The target is bacterial tail protein X, or possibly one domain of it: MIEYVTRDFDRWDSIAYRVYGDPYLYEPIMLANPEYMHKLWFPSGVKLKIPILYIEEPQEVEPPWMVD

The starting design is a minibinder of 93 residues: SPYYPAINILLDKKKEIVEIRVPTKEPYKKSDTVTVYFATEKGNVKRITLSADDVETISENEVIIKIDRSKYKPYAEAPEGEELFVNIFIRAN

Structure prediction before any mutation:
């Protein structure tokens, strides 16, 4: 777990985008902070617990458009 | 499995059925799991798995989620004096 301190007008999806690179992946953050599950948006200064996710690779190859 | 999409809204408790338009990263499949979390300001949290019959596919990237008050206790039994918030997740399977 790491800590994230919210910025004014943060939303669950903007936080997930910032910490995981995926705005849709906020369920783990929400479950780690159940007291805030009702929030639509955050004021600045709220301390959230951010789970460290170990995403299993599904045998994907690097996208063709990525330049090495 | 990748998560997709997530919608966070205030639910209108006066309606018998609420229809929520949810964007998806991939076409919805009936094998996908739709989870709905109900939460109030006072920390009352309930989770349901939505029936696939309550999901209507609009396009490759959009579904309508129907939350029927008569089918789901957390909606039907939500406290009168509290706003009811929902978070909806679709997990690809």
């Amino acid at each position: 777990m790491i800590e994230y301190v919210t910025r004014d007008f943060d939303r669950w999806d903007s936080i997930a985008y910032r910490v995981y690179g995926d705005p849709y992946l906020y369920e783990p953050i929400m479950l780690a902070n159940p007291e805030y599950m009702h929030k639509l948006w955050f004021p600045s200064g709220v301390k959230l617990k951010i789970p460290i996710l170990y995403i299993e690779e599904p045998q994907e190859v690097e996208p063709p458009w990525m330049v090495d | 499995s990748p998560y997709y999409p997530a919608i966070n809204i205030l639910l209108d408790k006066k309606k018998e059925i609420v229809e929520i338009r949810v964007p998806t990263k991939e076409p919805y499949k009936k094998s996908d799991t739709v989870t709905v979390y109900f939460a109030t300001e006072k920390g009352n949290v309930k989770r349901i798995t939505l029936s696939a019959d309550d999901v209507e596919t609009i396009s490759e990237n959009e579904v309508i989620i129907k939350i029927d008050r008569s089918k789901y206790k957390p909606y039907a039994e939500a406290p009168e004096g509290e706003e009811l918030f929902v978070n909806i997740f679709i997990r690809a399977n």

The site on the target combines helix residues, including Tyr26, Glu27, Met30, Leu31 and Met37, with loop residues such as Tyr24, His38, Lys39 and Leu40. The binder faces it with several strands and loops. All structures and binding changes here are computed predictions, not experimental observations. Each variant makes one replacement in the template, the best design so far.

## Phe85 to threonine

The binder's Phe85, on strand 7, rests against the target's His38 and Leu40. What does F85T do?

Computed binding goes up sharply, and this variant becomes the template. Thr85 gives up Leu40 but stays against His38 and hydrogen-bonds to its backbone. A small hydroxyl-bearing side chain probably suits this loop backbone better than a bulky ring.

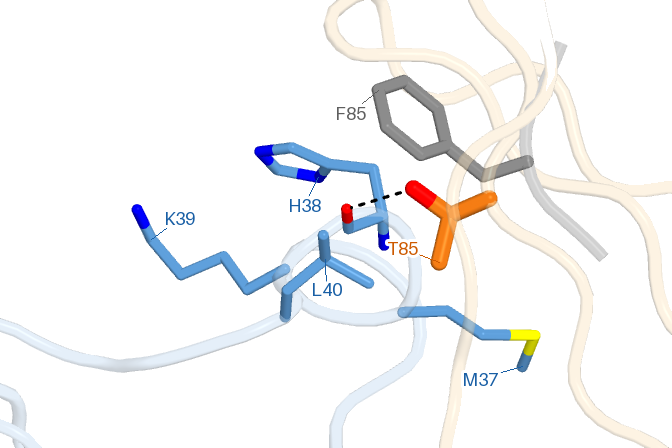
F85T is shown with the old side chain in gray, the new one in orange, and target residues Met37, His38, Lys39 and Leu40 in blue. These views use one predicted model apiece and draw its polar contacts as dashes; the discussion ignores those that don't recur across predictions.

## Asn8 to threonine

On strand 1, the binder's Asn8 touches the target's Leu40. How does N8T fare?

The predicted effect is negative. Thr8 still touches Leu40, and the backbone of the binder's Ala6 gains a hydrogen bond to the target's Tyr26, so the contacts do not explain the loss.

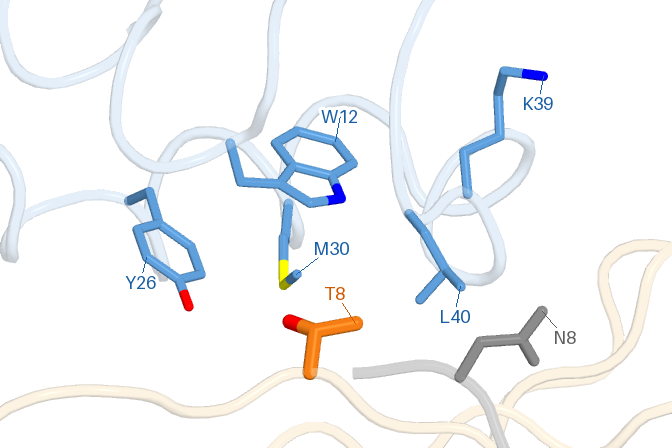
N8T is shown near target residues Tyr26, Lys39 and Leu40.

## Asn8 to valine

What if N8V puts a hydrocarbon side chain at that same contact with the target's Leu40?

Computed binding goes down. Val8 makes no lasting contact with the target. Threonine and valine both branch near the backbone and lack an amide, so asparagine's shape or chemistry may matter here.

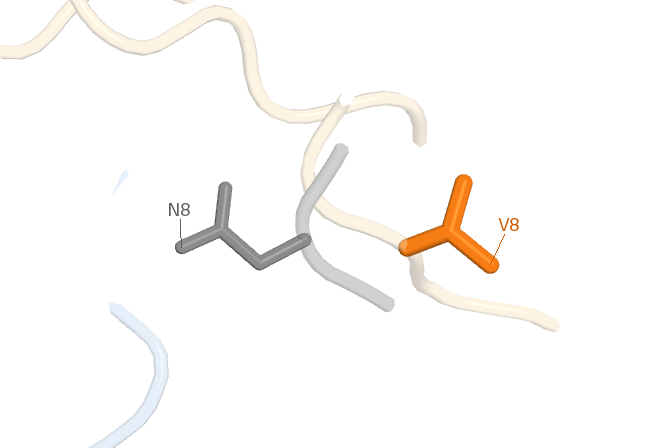
N8V is shown with no target residue close enough to draw.

## Asn87 to glutamine

The binder's Asn87, on strand 7, hydrogen-bonds to the target's Tyr26 and lies against Met30. What follows when N87Q lengthens it by one carbon?

The predicted effect is strongly negative. Gln87 keeps Met30 and bonds to the backbone of the target's Met37, but the bond to Tyr26 is gone. The longer side chain probably carries its amide out of position.

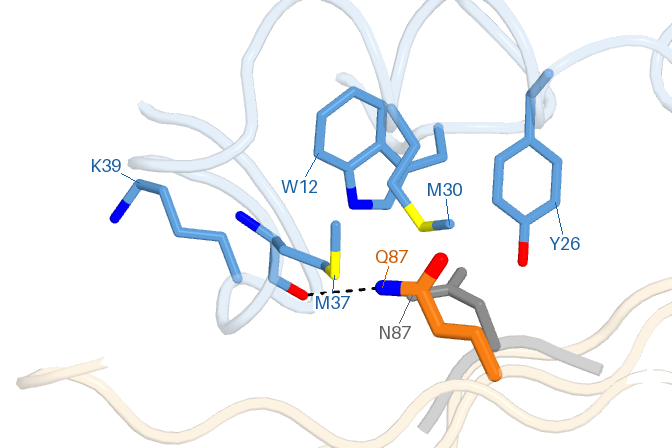
N87Q appears among target residues Tyr26, Met30 and Met37.

## Lys25 to proline

Lys25, in a binder loop, leans on the target's Tyr24. Does K25P change anything?

Computed binding holds about level, and the template keeps lysine. Pro25 has no persistent target contact, which suggests that this touch on Tyr24 contributes little.

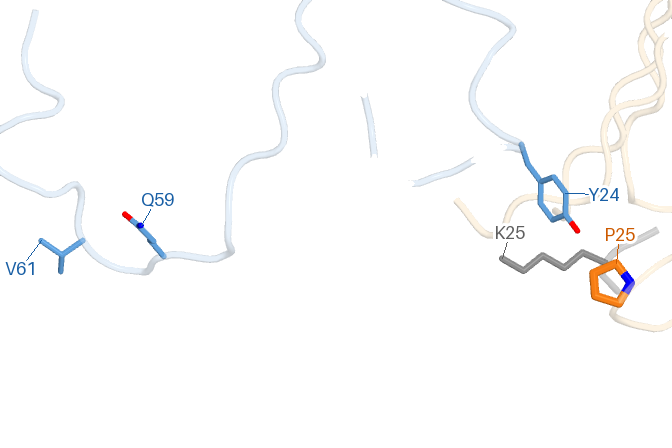
K25P is shown with target residues Tyr24, Gln59 and Val61.

## Glu41 to tyrosine

Another binder loop residue, Glu41, touches the target's His38. What comes of trading its charge for an aromatic ring with E41Y?

The predicted effect is neutral, so glutamate stays. Tyr41 also touches His38, and the ring apparently adds nothing useful.

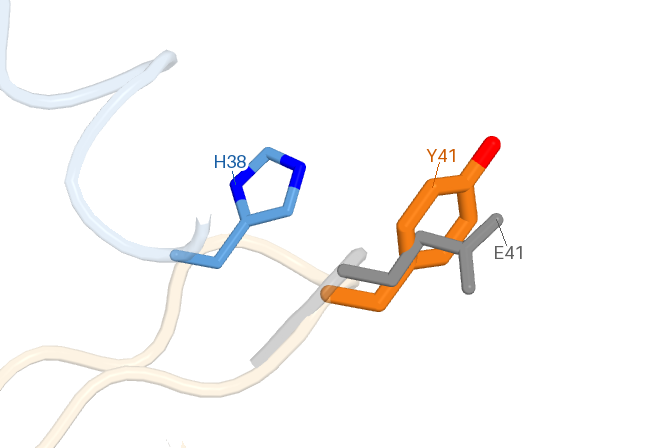
E41Y is shown beside the target's His38.

## Ala6 to threonine

The binder's Ala6, on strand 1, just grazes the target's Tyr26. What happens with A6T?

Computed binding goes down steeply, and the complex can no longer be placed reliably. With no new contacts to trust, one can only suspect that a larger, branched side chain lacks room here.

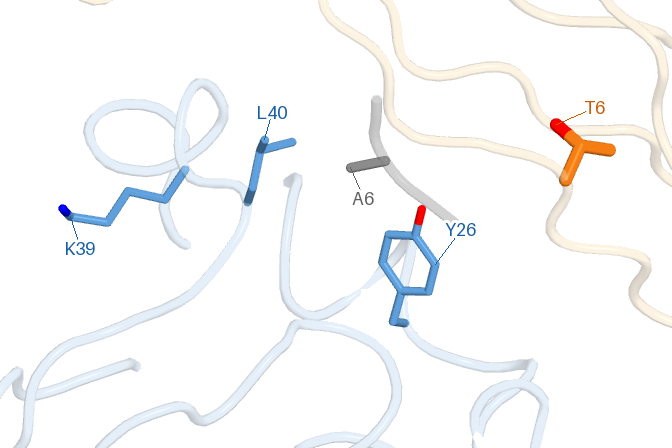
A6T is laid onto the template's pose, near target residues Tyr26, Lys39 and Leu40.

## Pro5 to alanine

Next door, the binder's Pro5 also just grazes the target's Tyr26. What happens with P5A?

The predicted effect is strongly positive, and the template now carries both F85T and P5A. Ala5 itself only brushes the target's Tyr24, but its neighbours gain contacts. The binder's Ser1 and Tyr3 hydrogen-bond to the target's Asp22 and Glu27, respectively, and the binder's Ala6 settles against Tyr24. Removing proline's backbone constraint may let the whole N-terminal segment fit better.

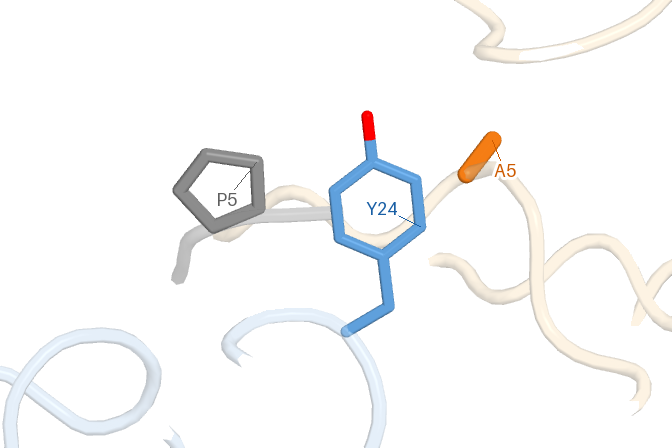
P5A is shown beside the target's Tyr24.

## Ala39 to tryptophan

On strand 3, the binder's Ala39 sits against the target's Met37 and His38. How does the site respond to A39W?

There is a large drop in computed binding. Trp39 keeps both contacts, reaches the target's Met30 and bonds to the Met37 backbone. However, the binder's Tyr37 loses Met30, and its Asn87 loses the bond to the target's Tyr26. The large ring seems to win its contacts by displacing more valuable ones.

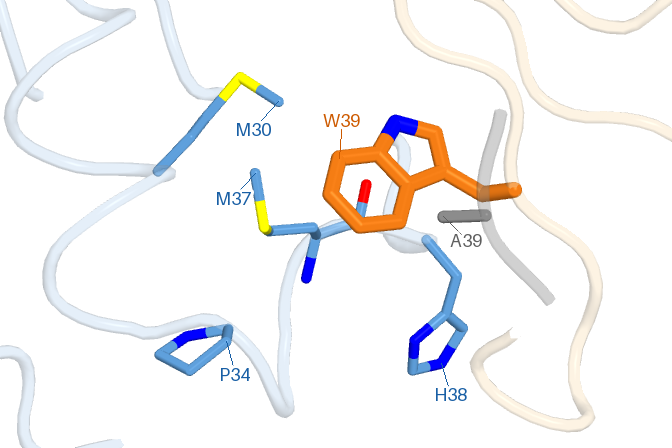
A39W appears with target residues Met30, Pro34, Met37 and His38.

## Phe89 to serine

The binder's Phe89, on strand 7, lies across the target's Tyr26, Glu27 and Met30. What does a small hydroxyl side chain, F89S, do here?

The predicted effect is strongly negative, and no dependable arrangement of the complex emerges. Serine probably leaves bare a helix surface that the nonpolar ring covers.

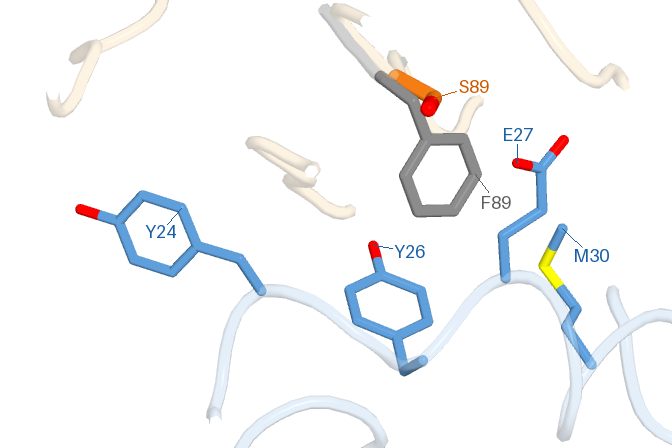
F89S is laid onto the template's pose, with target residues Tyr26, Glu27 and Met30.

## Ala39 to isoleucine

How does A39I compare with the binder's alanine, which touches the target's Met37 and His38?

Computed binding goes down, though less than with tryptophan. Ile39 keeps both contacts, while the binder's Glu41 loses touch with His38. Both replacements at position 39 suggest that extra bulk disturbs the surrounding fit.

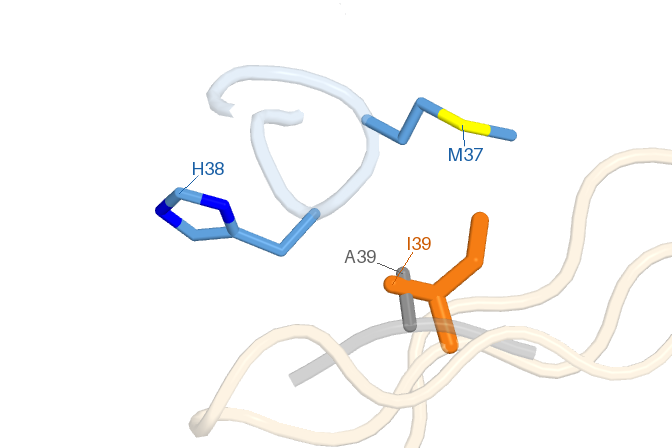
A39I is shown with target residues Met37 and His38.

## Asn87 to proline

In the current template, the binder's Asn87 touches the target's Met30 and hydrogen-bonds to Tyr26 and the Met37 backbone. What is the effect of N87P?

Computed binding falls a long way, and the binder's placement becomes uncertain. Proline lacks the side-chain amide that makes those bonds, and it may also distort the strand.

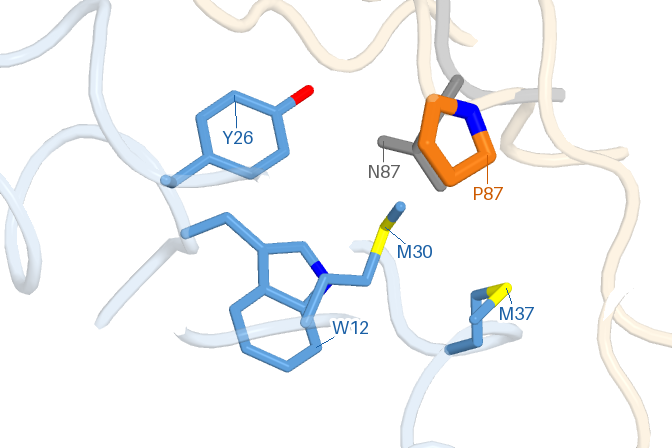
N87P is laid onto the template's pose, among target residues Tyr26, Met30 and Met37.

## Tyr3 to phenylalanine

Tyr3, in the binder's N-terminal loop, contacts the target's Tyr24, Leu25 and Glu27, and hydrogen-bonds to that glutamate. What happens when Y3F removes its hydroxyl?

The predicted effect is negative. Phe3 stays against Tyr24 and Leu25 but loses Glu27 altogether, so the hydroxyl's bond to the carboxylate likely accounts for the difference.

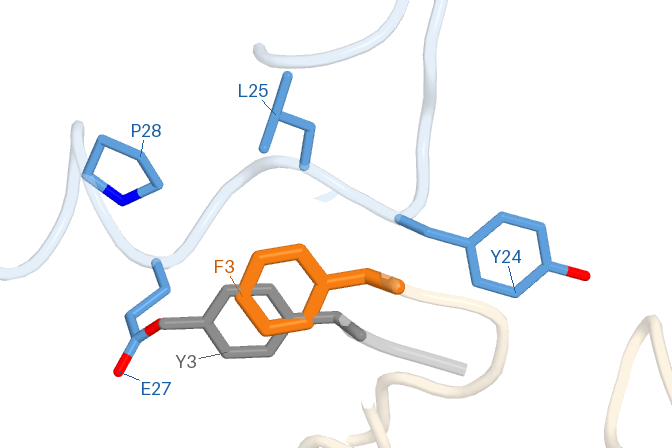
Y3F appears with target residues Tyr24, Leu25, Glu27 and Pro28.

## Glu41 to aspartate

E41D shortens the binder's side chain beside the target's His38 while keeping its charge. Does length matter?

Computed binding is essentially unchanged, and the template stays as it is. Asp41 still reaches His38, so the contact seems tolerant of a shorter side chain.

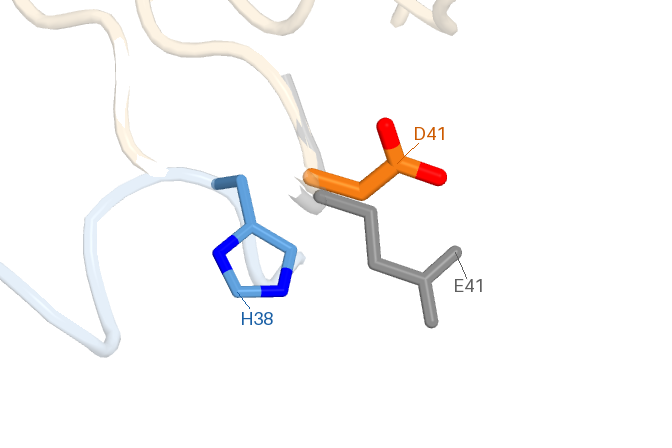
E41D is shown beside the target's His38.

## Phe89 to tyrosine

F89Y adds a hydroxyl to the binder's ring over the target's Tyr26, Glu27 and Met30. How does the prediction respond?

Computed binding goes down sharply, leaving no trustworthy picture of the complex. The hydroxyl may lack room, or it may be buried without a bonding partner.

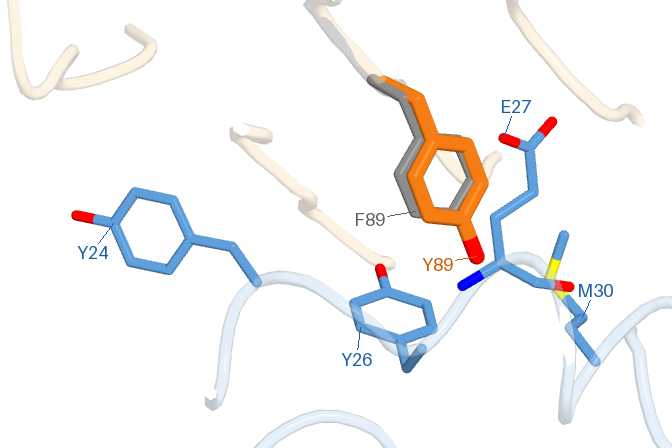
F89Y is laid onto the template's pose, with target residues Tyr26, Glu27 and Met30.

## Glu41 to glutamine

E41Q keeps the length of the binder's side chain against the target's His38 but removes its charge. Does charge matter?

The predicted effect is neutral, and the replacement is not carried forward. Gln41 touches His38 just as tyrosine and aspartate do, which argues against an important charge attraction.

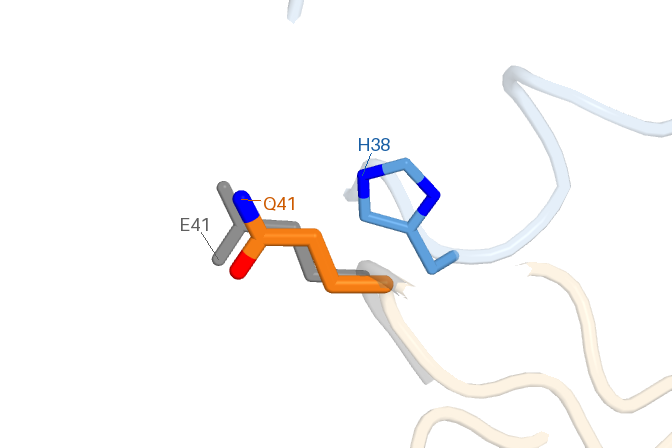
E41Q is shown beside the target's His38.

## Tyr4 to arginine

The binder's Tyr4, on strand 1, makes glancing contact with the target's Tyr24. What does a positive charge, Y4R, bring?

Computed binding stays about where it is, and tyrosine remains in the template. Arg4 likewise only skims Tyr24, apparently finding no partner for its charge.

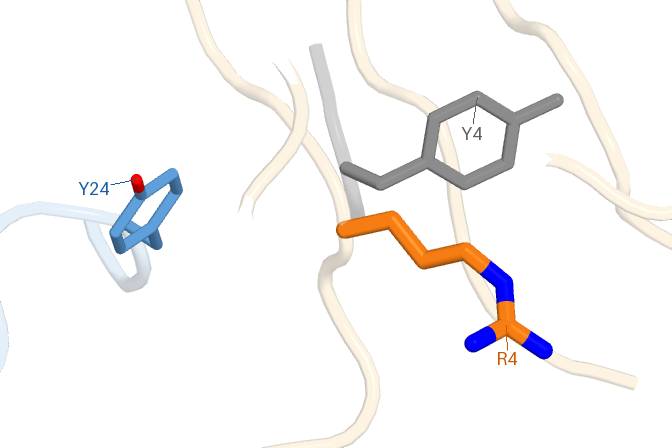
Y4R is shown near the target's Tyr24.

## Tyr4 to leucine

And if Y4L puts an aliphatic side chain at that light contact with the target's Tyr24?

Again the predicted effect is neutral, and the template is unchanged. Leu4 hardly meets Tyr24 either, so this side chain probably has little part in the interface.

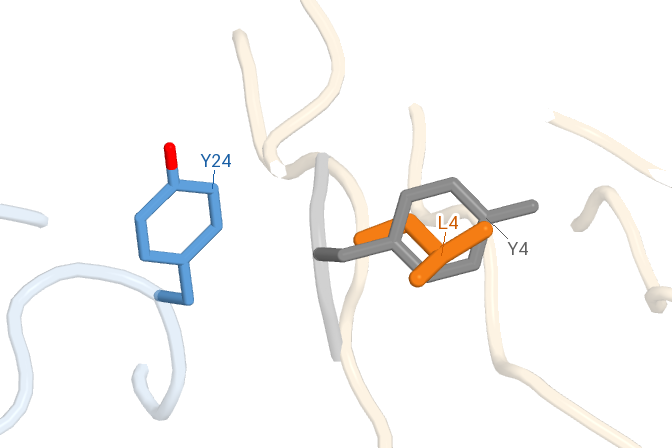
Y4L is shown near the target's Tyr24.

## Phe89 to histidine

F89H swaps the binder's ring over the target's Tyr26, Glu27 and Met30 for a smaller one containing nitrogen. What is the result?

The predicted effect is strongly negative, and the binder has no well-defined position on the target. Serine, tyrosine and histidine all add polarity and alter size, so this patch seems to need a closely fitting nonpolar group.

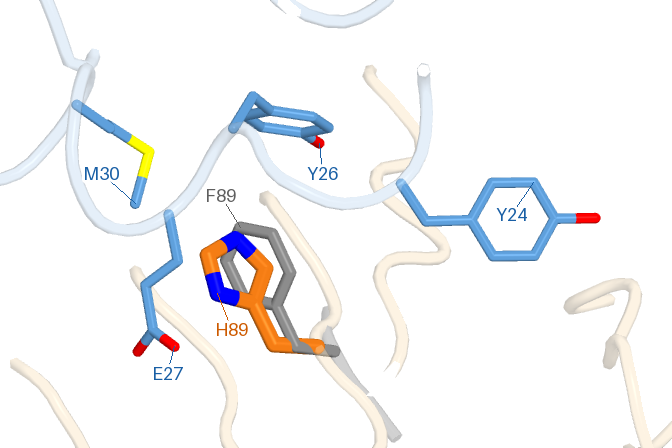
F89H is laid onto the template's pose, with target residues Tyr26, Glu27 and Met30.

## What the target wants

The best design carries F85T and P5A, with a confidently modelled interface and computed binding far above that of the start: SPYYAAINILLDKKKEIVEIRVPTKEPYKKSDTVTVYFATEKGNVKRITLSADDVETISENEVIIKIDRSKYKPYAEAPEGEELTVNIFIRAN

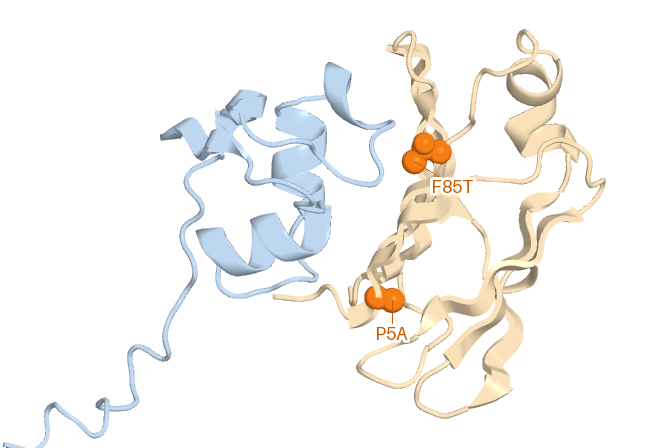
The whole complex shows the target in pale blue and the binder in pale orange, with the side chains from F85T and P5A as orange spheres.

The predictions favor a binder that covers the target's Tyr26, Glu27 and Met30 with phenylalanine at position 89, supported by precisely placed hydrogen bonds. These come from asparagine at 87, reaching the target's Tyr26 and the Met37 backbone, threonine at 85, reaching the His38 backbone, and tyrosine at 3, reaching Glu27. Asparagine is also preferred at 8, where in the best design it bonds to the target's Lys39 backbone. The binder's Tyr37 makes broad contact from the target's Glu27 to Met37, though no variant tests its importance.

Small side chains matter too. The predictions favor alanine at binder positions 6 and 39, where space seems tight, and alanine over proline at 5. Positions 4, 25 and 41 accept the replacements tried without clear gain or loss.

The changes to avoid, by these predictions, are polar groups at binder position 89, a longer amide or proline at 87, threonine or valine at 8, loss of the hydroxyl at 3, and added bulk at 6 or 39, even when that bulk makes new contacts of its own.